# A helical minibinder on a bacterial Cys-tRNA deacylase

The surface covered by this binder combines exposed strand backbone, a patch of leucine, valine and methionine side chains, and a rim of polar and charged groups. It belongs to the bacterial Cys-tRNA(Pro)/Cys-tRNA(Cys) deacylase. The 79-residue minibinder meets it mainly through helices 2 and 3 and the loop between them.

Target sequence: MSRTMNTPPATPATRALDRLGIAYEALPYAHDPDVTSYGAEAASALGLDPASVYKTLVVKLDTGRFAMACVPVSTMADLKAVAAACGAKKAVLAAEADVRRLTGYVLGGVSPLGTRSRLDVVIDAQAHEHPRVCVSGGRRGFDIRLSPDDLVRACGARVADIARADEH

Starting binder: MSKLFQALLRIREVAGDEMAEAILRYYGQGQYYDVIHILRELLKAGLITQEEFERFFRIMVENAGKHTFEGYKEFMARN

In silico complex, binder last:
């Protein structure tokens, strides 16, 4: 397994992967919505299966602890399932100030890797349906692509069914 | 008056306080895909029109990072 030939941006996320010796691809991909395509077409233009592109939410649990949930961008997180995966009863989205304080990342660039504070991480089980998945690399417009097993190891993550079922 | 908060007032009217507050919390984390997913659900349910969907989406993109949940609550208390 080899690193990409390109020099990726140096972020806390890439440094965390480098310290672990985990190979990844650096991709020029923004998670921000596109006015014309709403995001899905941008993934396809890079040859990515949109179902393999993951977003990272920060939640506050009813215990007062915080966690991160990684789910496909095409879904929404089931916050009750996220809470249960963390041994809690309820979860709500964390306030913006808490996200910045705990992760050290800016809006649109939150990675589950290399956060300032150690946070519990839950990754949706669908990640293992793909040989590789994309998560934010810690800057807007920068993703990293790696195997789901490597992502789980790098985050020390739990795996659970935390994406809302496609319902309608 | 903020165009974003006026749009959230409309969403509160058609979908309730909890929905409007949820949208703002996703927006405050920069989770714009989730905001779009919610707006699509409202459109499919017939609670907003296609024109409202497009307007709300444009407003949210233009105002990214400018508003907070606390600002929304203060706005709602006055309106």
């Amino acid at each position: 397994m080899s690193r990409t030939m390109n020099t990726p941006p140096a972020t806390p996320a890439t440094r965390a992967l480098d310290r672990l010796g985990i190979a990844y691809e650096a991709l020029p991909y923004a998670h921000d919505p596109d006015v014309t395509s709403y995001g899905a077409e941008a993934a396809s233009a890079l040859g990515l299966d949109p179902a393999s592109v993951y977003k990272t939410l920060v939640v506050k649990l009813d215990t007062g602890r915080f966690a991160m949930a990684c789910v496909p961008v095409s879904t929404m997180a089931d916050l009750k399932a996220v809470a249960a995966a963390c041994g809690a009863k309820k979860a709500v989205l964390a306030a913006e100030a808490d996200v910045r304080r705990l992760t050290g990342y800016v809006l649109g660039g939150v990675s589950p890797l290399g956060t300032r504070s150690r946070l519990d991480v839950v990754i949706d089980a669908q990640a293992h349906e793909h040989p590789r998945v994309c998560v934010s690399g810690g800057r807007r417009g920068f993703d990293i692509r790696l195997s789901p097993d490597d992502l789980v190891r790098a985050c020390g993550a739990r795996v659970a069914d935390i994406a809302r079922a496609d319902e309608h | 008056m903020s165009k974003l908060f006026q749009a959230l007032l409309r969403i509160r009217e058609v979908a309730g306080d909890e929905m409007a507050e949820a949208i703002l919390r996703y927006y405050g984390q920069g989770q714009y895909y989730d905001v779009i997913h919610i707006l699509r659900e409202l459109l499919k349910a017939g609670l907003i029109t296609q024109e409202e969907f497009e307007r709300f989406f444009r407003i949210m993109v233009e105002n990214a990072g400018k508003h907070t949940f606390e600002g929304y609550k203060e706005f709602m208390a006055r309106n």

Every structure here is predicted, and each statement about binding is computed from those models rather than measured. Each variant is made from the running best, initially the starting binder, and compared with it.

## The strand edge and the methionine patch

With Gln29→Phe, in helix 2, the binder is predicted to bind much more weakly. The glutamine hydrogen-bonds to the backbone of target Val58 and Ala94 while resting against target Val58, Leu93 and Val99. A phenyl ring cannot supply those hydrogen bonds, which may be why the variant cannot be placed reliably on the target. Gln29 stays.

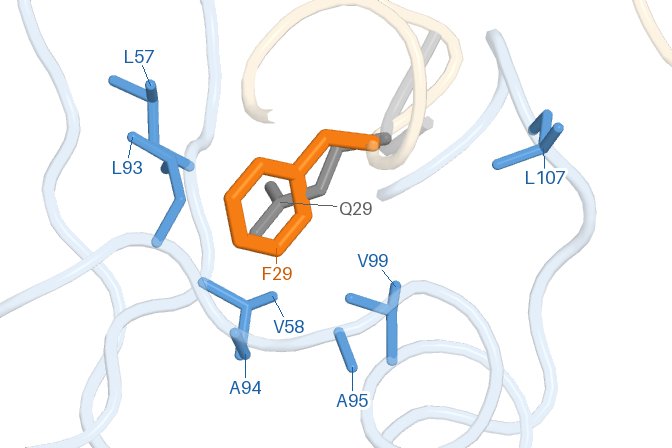
Gln29→Phe is laid onto the earlier pose near target Val58, Leu93 and Ala94, with the old side chain gray, the new one orange and target residues blue. In every panel, a dashed line is a polar contact in that particular model; the text follows the consensus of the predictions, so the two can differ.

Ile38→Tyr, in helix 3, leaves predicted binding about the same. Both side chains lie against target Met76, so the larger ring seems to be accommodated without adding anything useful. Binder Glu41 also comes near the like charge of target Asp166. The running best keeps its isoleucine.

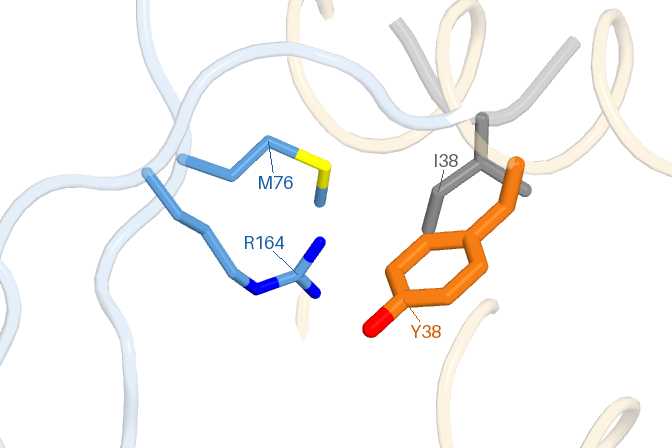
Ile38→Tyr is shown with target Met76 and Arg164.

## The turn into helix 3

The Tyr32→Phe variant is predicted to bind much more tightly and becomes the running best. The tyrosine touches target Pro33, whereas the phenylalanine lies against target Tyr38; elsewhere, binder Gln29 loses its contact with target Leu93. Without a hydroxyl to keep solvated, the ring may settle more easily against an aromatic neighbour.

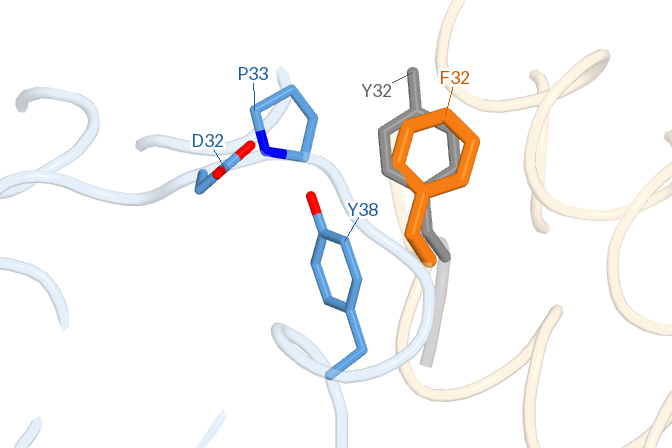
Tyr32→Phe appears beside target Asp32, Pro33 and Tyr38.

Gly30→Glu, in the loop, gives a binder predicted to bind much more weakly. The glycine only grazes target Leu107 and Gly108, while the glutamate rests on Leu107 and forms a salt bridge with target Arg140. These contacts look favourable and do not explain the loss. The binder does shift on the target, however, so the new side chain may fit at a cost to the surrounding interface of this design. The variant is set aside.

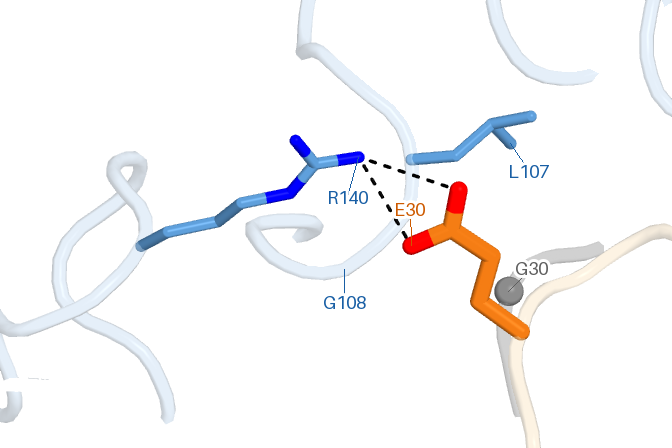
Gly30→Glu is shown with target Leu107, Gly108 and Arg140.

After Phe32→Thr, the design is expected to bind much more weakly. The ring's contact with target Tyr38 disappears, and the threonine scarcely reaches target Ser37. A short, β-branched side chain probably covers too little surface here, and it is also less suited to a helix. Phe32 is retained.

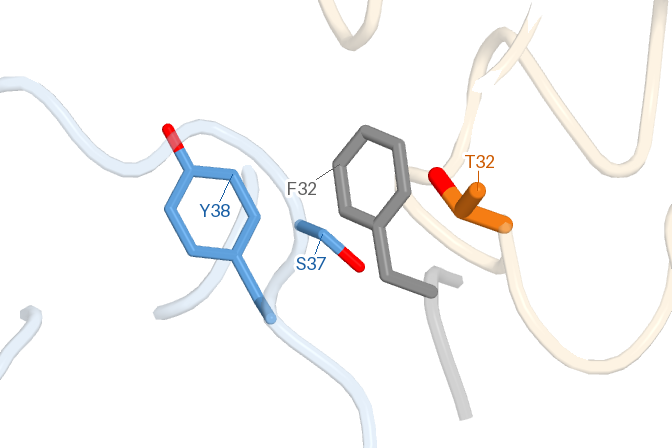
Phe32→Thr is drawn next to target Ser37 and Tyr38.

## The nonpolar centre and the polar rim

Together, Arg25→Leu and Ile38→Leu give a variant predicted to bind more tightly, and both are carried forward. In the running best, the arginine in helix 2 only brushes target Leu93; its replacement lies against both Leu93 and target Ala95. Binder position 38 keeps its contact with target Met76, and binder Thr68 gains one with target Glu96. A better nonpolar match at position 25 is a plausible cause, although neither substitution is tested alone.

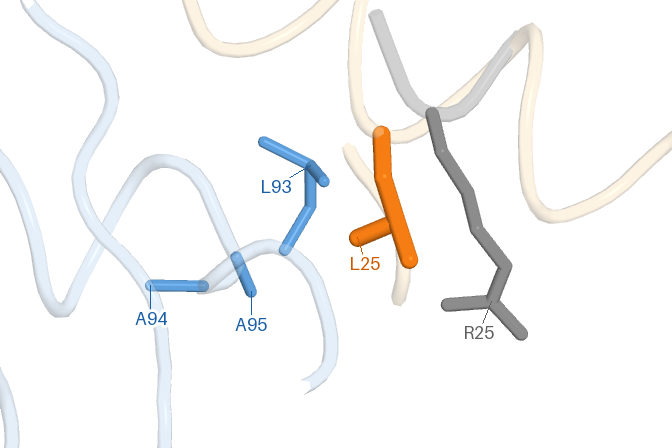
Arg25→Leu is shown against target Leu93, Ala94 and Ala95.

The variant combining Gly30→Glu, Tyr33→Asp and Ile36→Arg is predicted to bind more tightly and becomes the running best. Binder Glu30 again meets target Leu107 and Arg140, and now also hydrogen-bonds to target Tyr38. At binder position 33, a ring lying across target Tyr38, Gly39 and Val73, with a hydrogen bond to the Gly39 backbone, gives way to an aspartate bonded to target Ser37. Binder Arg36 hydrogen-bonds to target Thr36, where the isoleucine had no lasting partner, and binder Glu41 gains a salt bridge with target Arg164.

The glutamate that was costly alone is thus acceptable in different company. Removing the bulky binder Tyr33 may let it reach target Tyr38, but the background has also changed at positions 25 and 38, and no single substitution can take the credit.

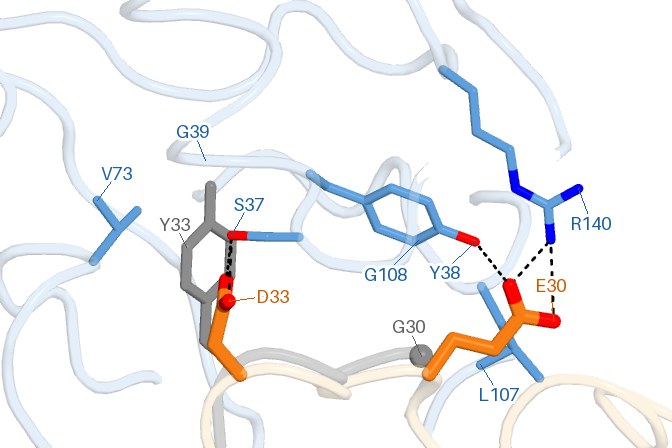
Tyr33→Asp and Gly30→Glu appear among target Ser37, Tyr38, Gly39, Leu107 and Arg140.

With Thr68→Tyr, in the loop before helix 5, the binder is predicted to bind more weakly. The threonine rests on target Glu96, whereas the tyrosine finds no steady partner. Binder His67 comes into contact with Glu96, but hydrogen bonds are lost from the binder Phe69 backbone to Glu96 and from binder Gln31 to the target Thr56 backbone. The larger ring may disturb the seating of this loop, and Thr68 stays.

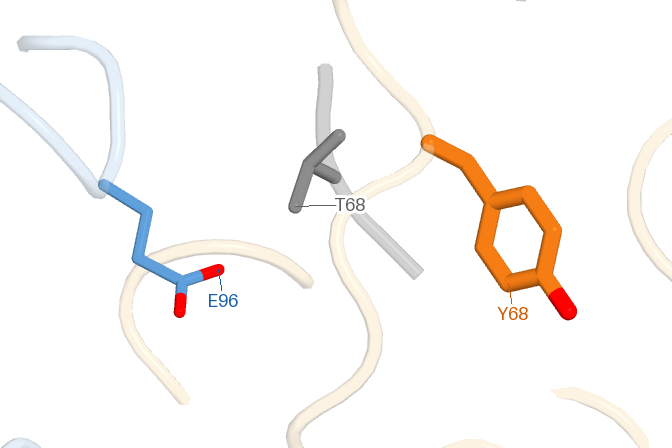
Thr68→Tyr is shown with target Glu96.

## The contact faces of helices 2 and 3

The pair Asp34→Gln and His37→Arg yields a design predicted to bind much more weakly. Both positions still touch target Met76, but the glutamine gives up the salt bridge to target Lys55, and the arginine brings positive charge close to target Arg164. The binder shifts, and its Leu25 and Tyr26 lose nonpolar contacts. Making this face more positive probably suits these basic residues poorly, though the two effects cannot be separated. Neither substitution is kept.

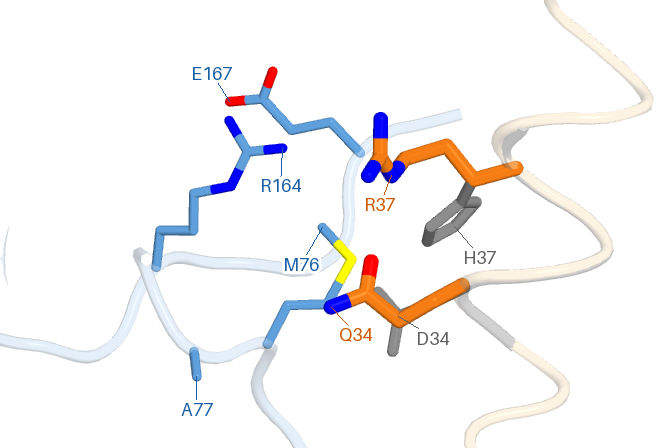
His37→Arg and Asp34→Gln are shown near target Met76 and Arg164, with the old binder laid onto the new pose.

When Leu25→Val accompanies Asp33→Asn, the variant is computed to bind much more weakly and is dropped. The shorter valine reaches target Leu93 but no longer Ala95. The asparagine loses the hydrogen bond to target Ser37 and only skims the nearby surface, while the salt bridge from binder Glu41 to target Arg164 also goes. Both substitutions look conservative, yet each removes a contact, and either could account for the loss.

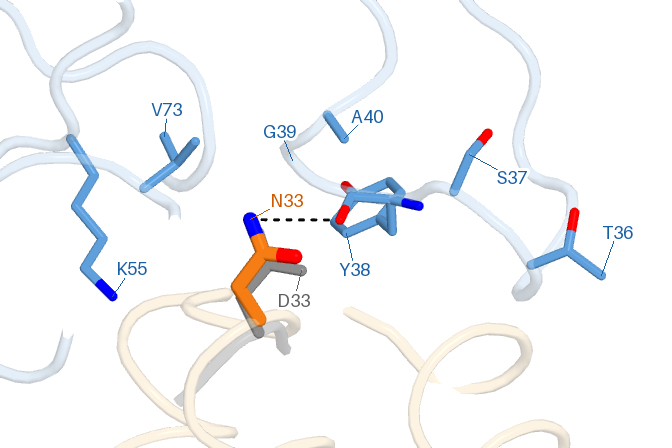
Asp33→Asn is drawn among target Ser37, Tyr38, Gly39, Lys55 and Val73.

A variant carrying Leu25→Tyr, Phe32→Arg and Arg36→Leu is predicted to bind much more weakly. It has no dependable placement, so its new contacts cannot be read. The substitutions remove the leucine on target Leu93 and Ala95, the arginine bonded to target Thr36, and a phenylalanine that by now only grazes target Thr36 and Tyr38. Which matters most is unresolved, and the running best stands.

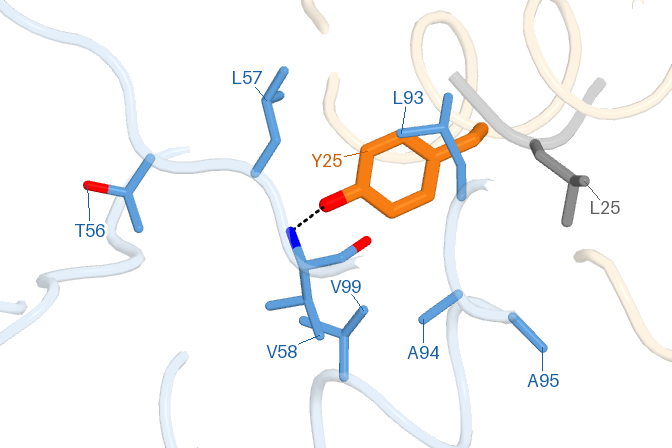
Leu25→Tyr is shown with target Leu57, Leu93, Ala94 and Ala95.

## Helices 4 and 5 and the methionine's flank

Phe57→Gln, in helix 4, makes little difference to predicted binding. The phenylalanine touches target Thr36 and the glutamine has no consistent partner; binder Tyr26 also loses contact with target Leu57. The ring's contact therefore appears dispensable, although the substitution offers no gain and is not adopted.

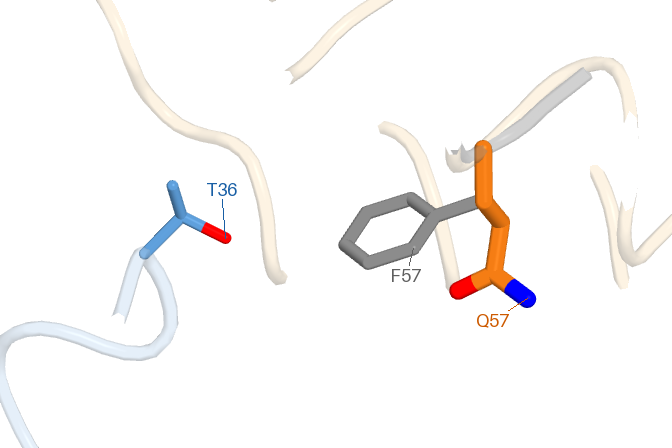
Phe57→Gln appears beside target Thr36.

With His37→Glu and Phe69→Tyr, the binder is predicted to bind about as tightly as before. The glutamate lies against target Met76, as the histidine does. In helix 5, the tyrosine keeps the hydrogen bond from its backbone to target Glu96 and adds a contact with target Ala95, without evident net benefit. The running best is unchanged.

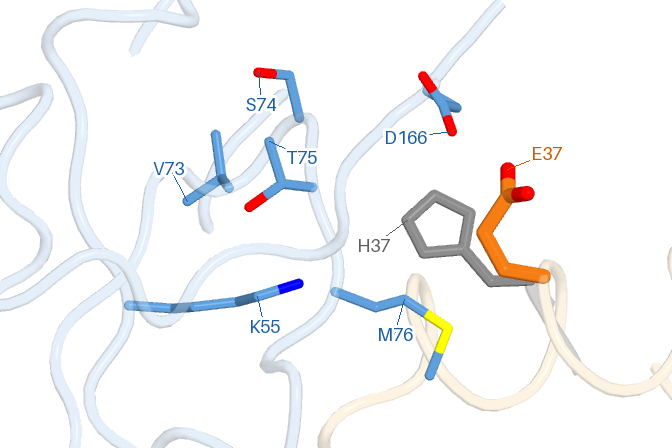
His37→Glu is shown near target Lys55, Ser74, Met76 and Asp166.

Pairing His37→Phe with Phe69→Tyr also leaves predicted binding essentially level. The phenylalanine spreads over target Ser74, Thr75 and Met76, and the tyrosine behaves as before. At least alongside Tyr69, binder position 37 seems to accept acidic and aromatic side chains alike, and broader contact brings no clear reward. This pair is not carried forward either.

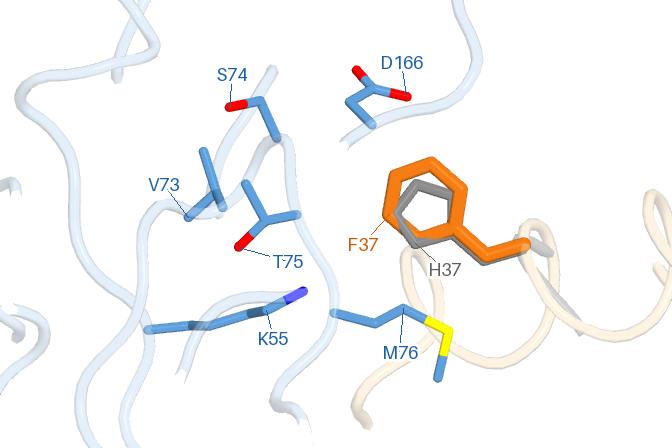
His37→Phe is drawn with target Ser74, Thr75 and Met76.

## Helix 2 and its adjoining loop

Gln29→Trp with Glu30→Trp produces a variant predicted to bind much more weakly. Binder Trp29 covers a broad nonpolar area and keeps a hydrogen bond to the target Ala94 backbone, but loses the one to Val58. Binder Trp30 lies against target Val35, Thr36 and Tyr38, giving up the hydrogen bond to Tyr38 and the salt bridge to target Arg140. Binder Gln31 also trades its bond to the target Thr56 backbone for one to Lys55. Added bulk apparently cannot replace well-placed polar groups, and both substitutions are set aside.

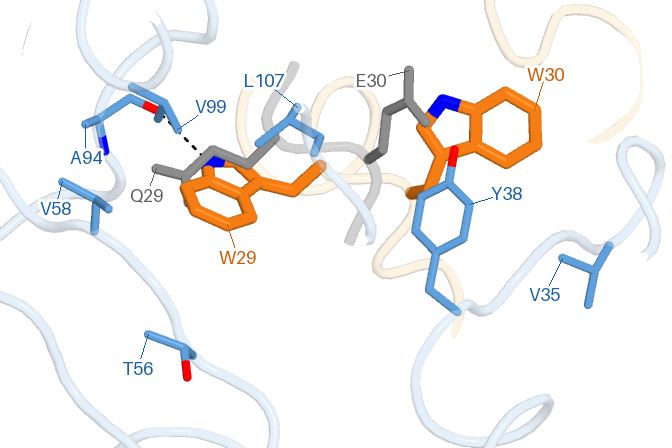
Gln29→Trp and Glu30→Trp appear among target Val35, Tyr38, Val58, Ala94 and Leu107.

The Leu25→Lys variant is expected to bind much more weakly. The leucine covers target Leu93 and Ala95, whereas the lysine variant cannot be positioned with confidence. A charged side chain is probably a poor match for this nonpolar patch, in keeping with the marginal contact of the arginine that leucine replaced. Leu25 remains.

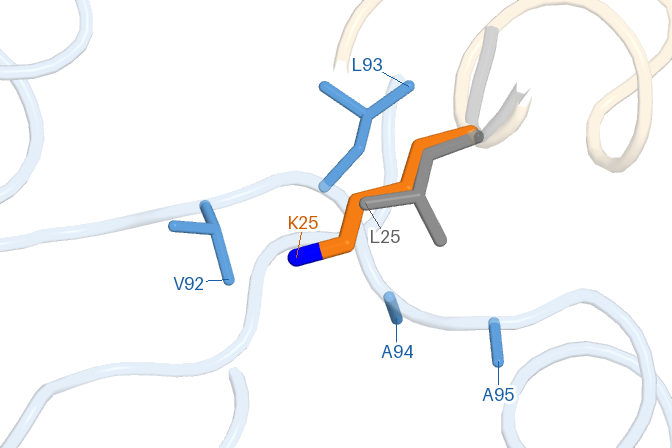
Leu25→Lys is laid onto the earlier pose beside target Val92, Leu93, Ala94 and Ala95.

## The interface as a whole

The best design of the series carries Arg25→Leu, Gly30→Glu, Tyr32→Phe, Tyr33→Asp, Ile36→Arg and Ile38→Leu. It is predicted to bind much more tightly than the starting binder, and its interface is modelled with confidence.

Final binder: MSKLFQALLRIREVAGDEMAEAILLYYGQEQFDDVRHLLRELLKAGLITQEEFERFFRIMVENAGKHTFEGYKEFMARN

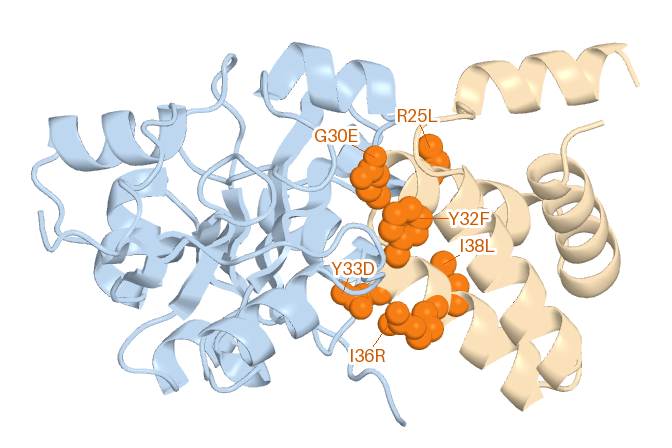
The final complex is shown with the target pale blue, the binder pale orange and the side chains that differ from the start as orange spheres.

At the centre, the predictions favour nonpolar cover combined with hydrogen bonds to the target backbone. Binder Leu25, Tyr26 and Leu38 together cover target Leu57, Met76, Leu93 and Ala95, while binder Gln29 and Gln31 bond to the backbone of target Val58, Ala94 and Thr56. At binder position 32, phenylalanine is strongly preferred to tyrosine or threonine, although its contact in the final model is light.

Around the rim, they favour binder acids at positions 30, 34 and 41, facing target Arg140, Lys55 and Arg164 respectively, with binder Asp33 and Arg36 bonding to target Ser37 and Thr36. Support for Glu30 comes only in combination with those two substitutions. The compact binder Thr68 is preferred to tyrosine beside target Glu96, while binder positions 37, 38, 57 and 69 allow some variety.

The predictions argue against aromatic rings at binder position 29, lysine at 25, and a more positive face at 34 and 37 together. Across this surface, they reward a side chain that matches its particular partner over one that merely touches more of the target.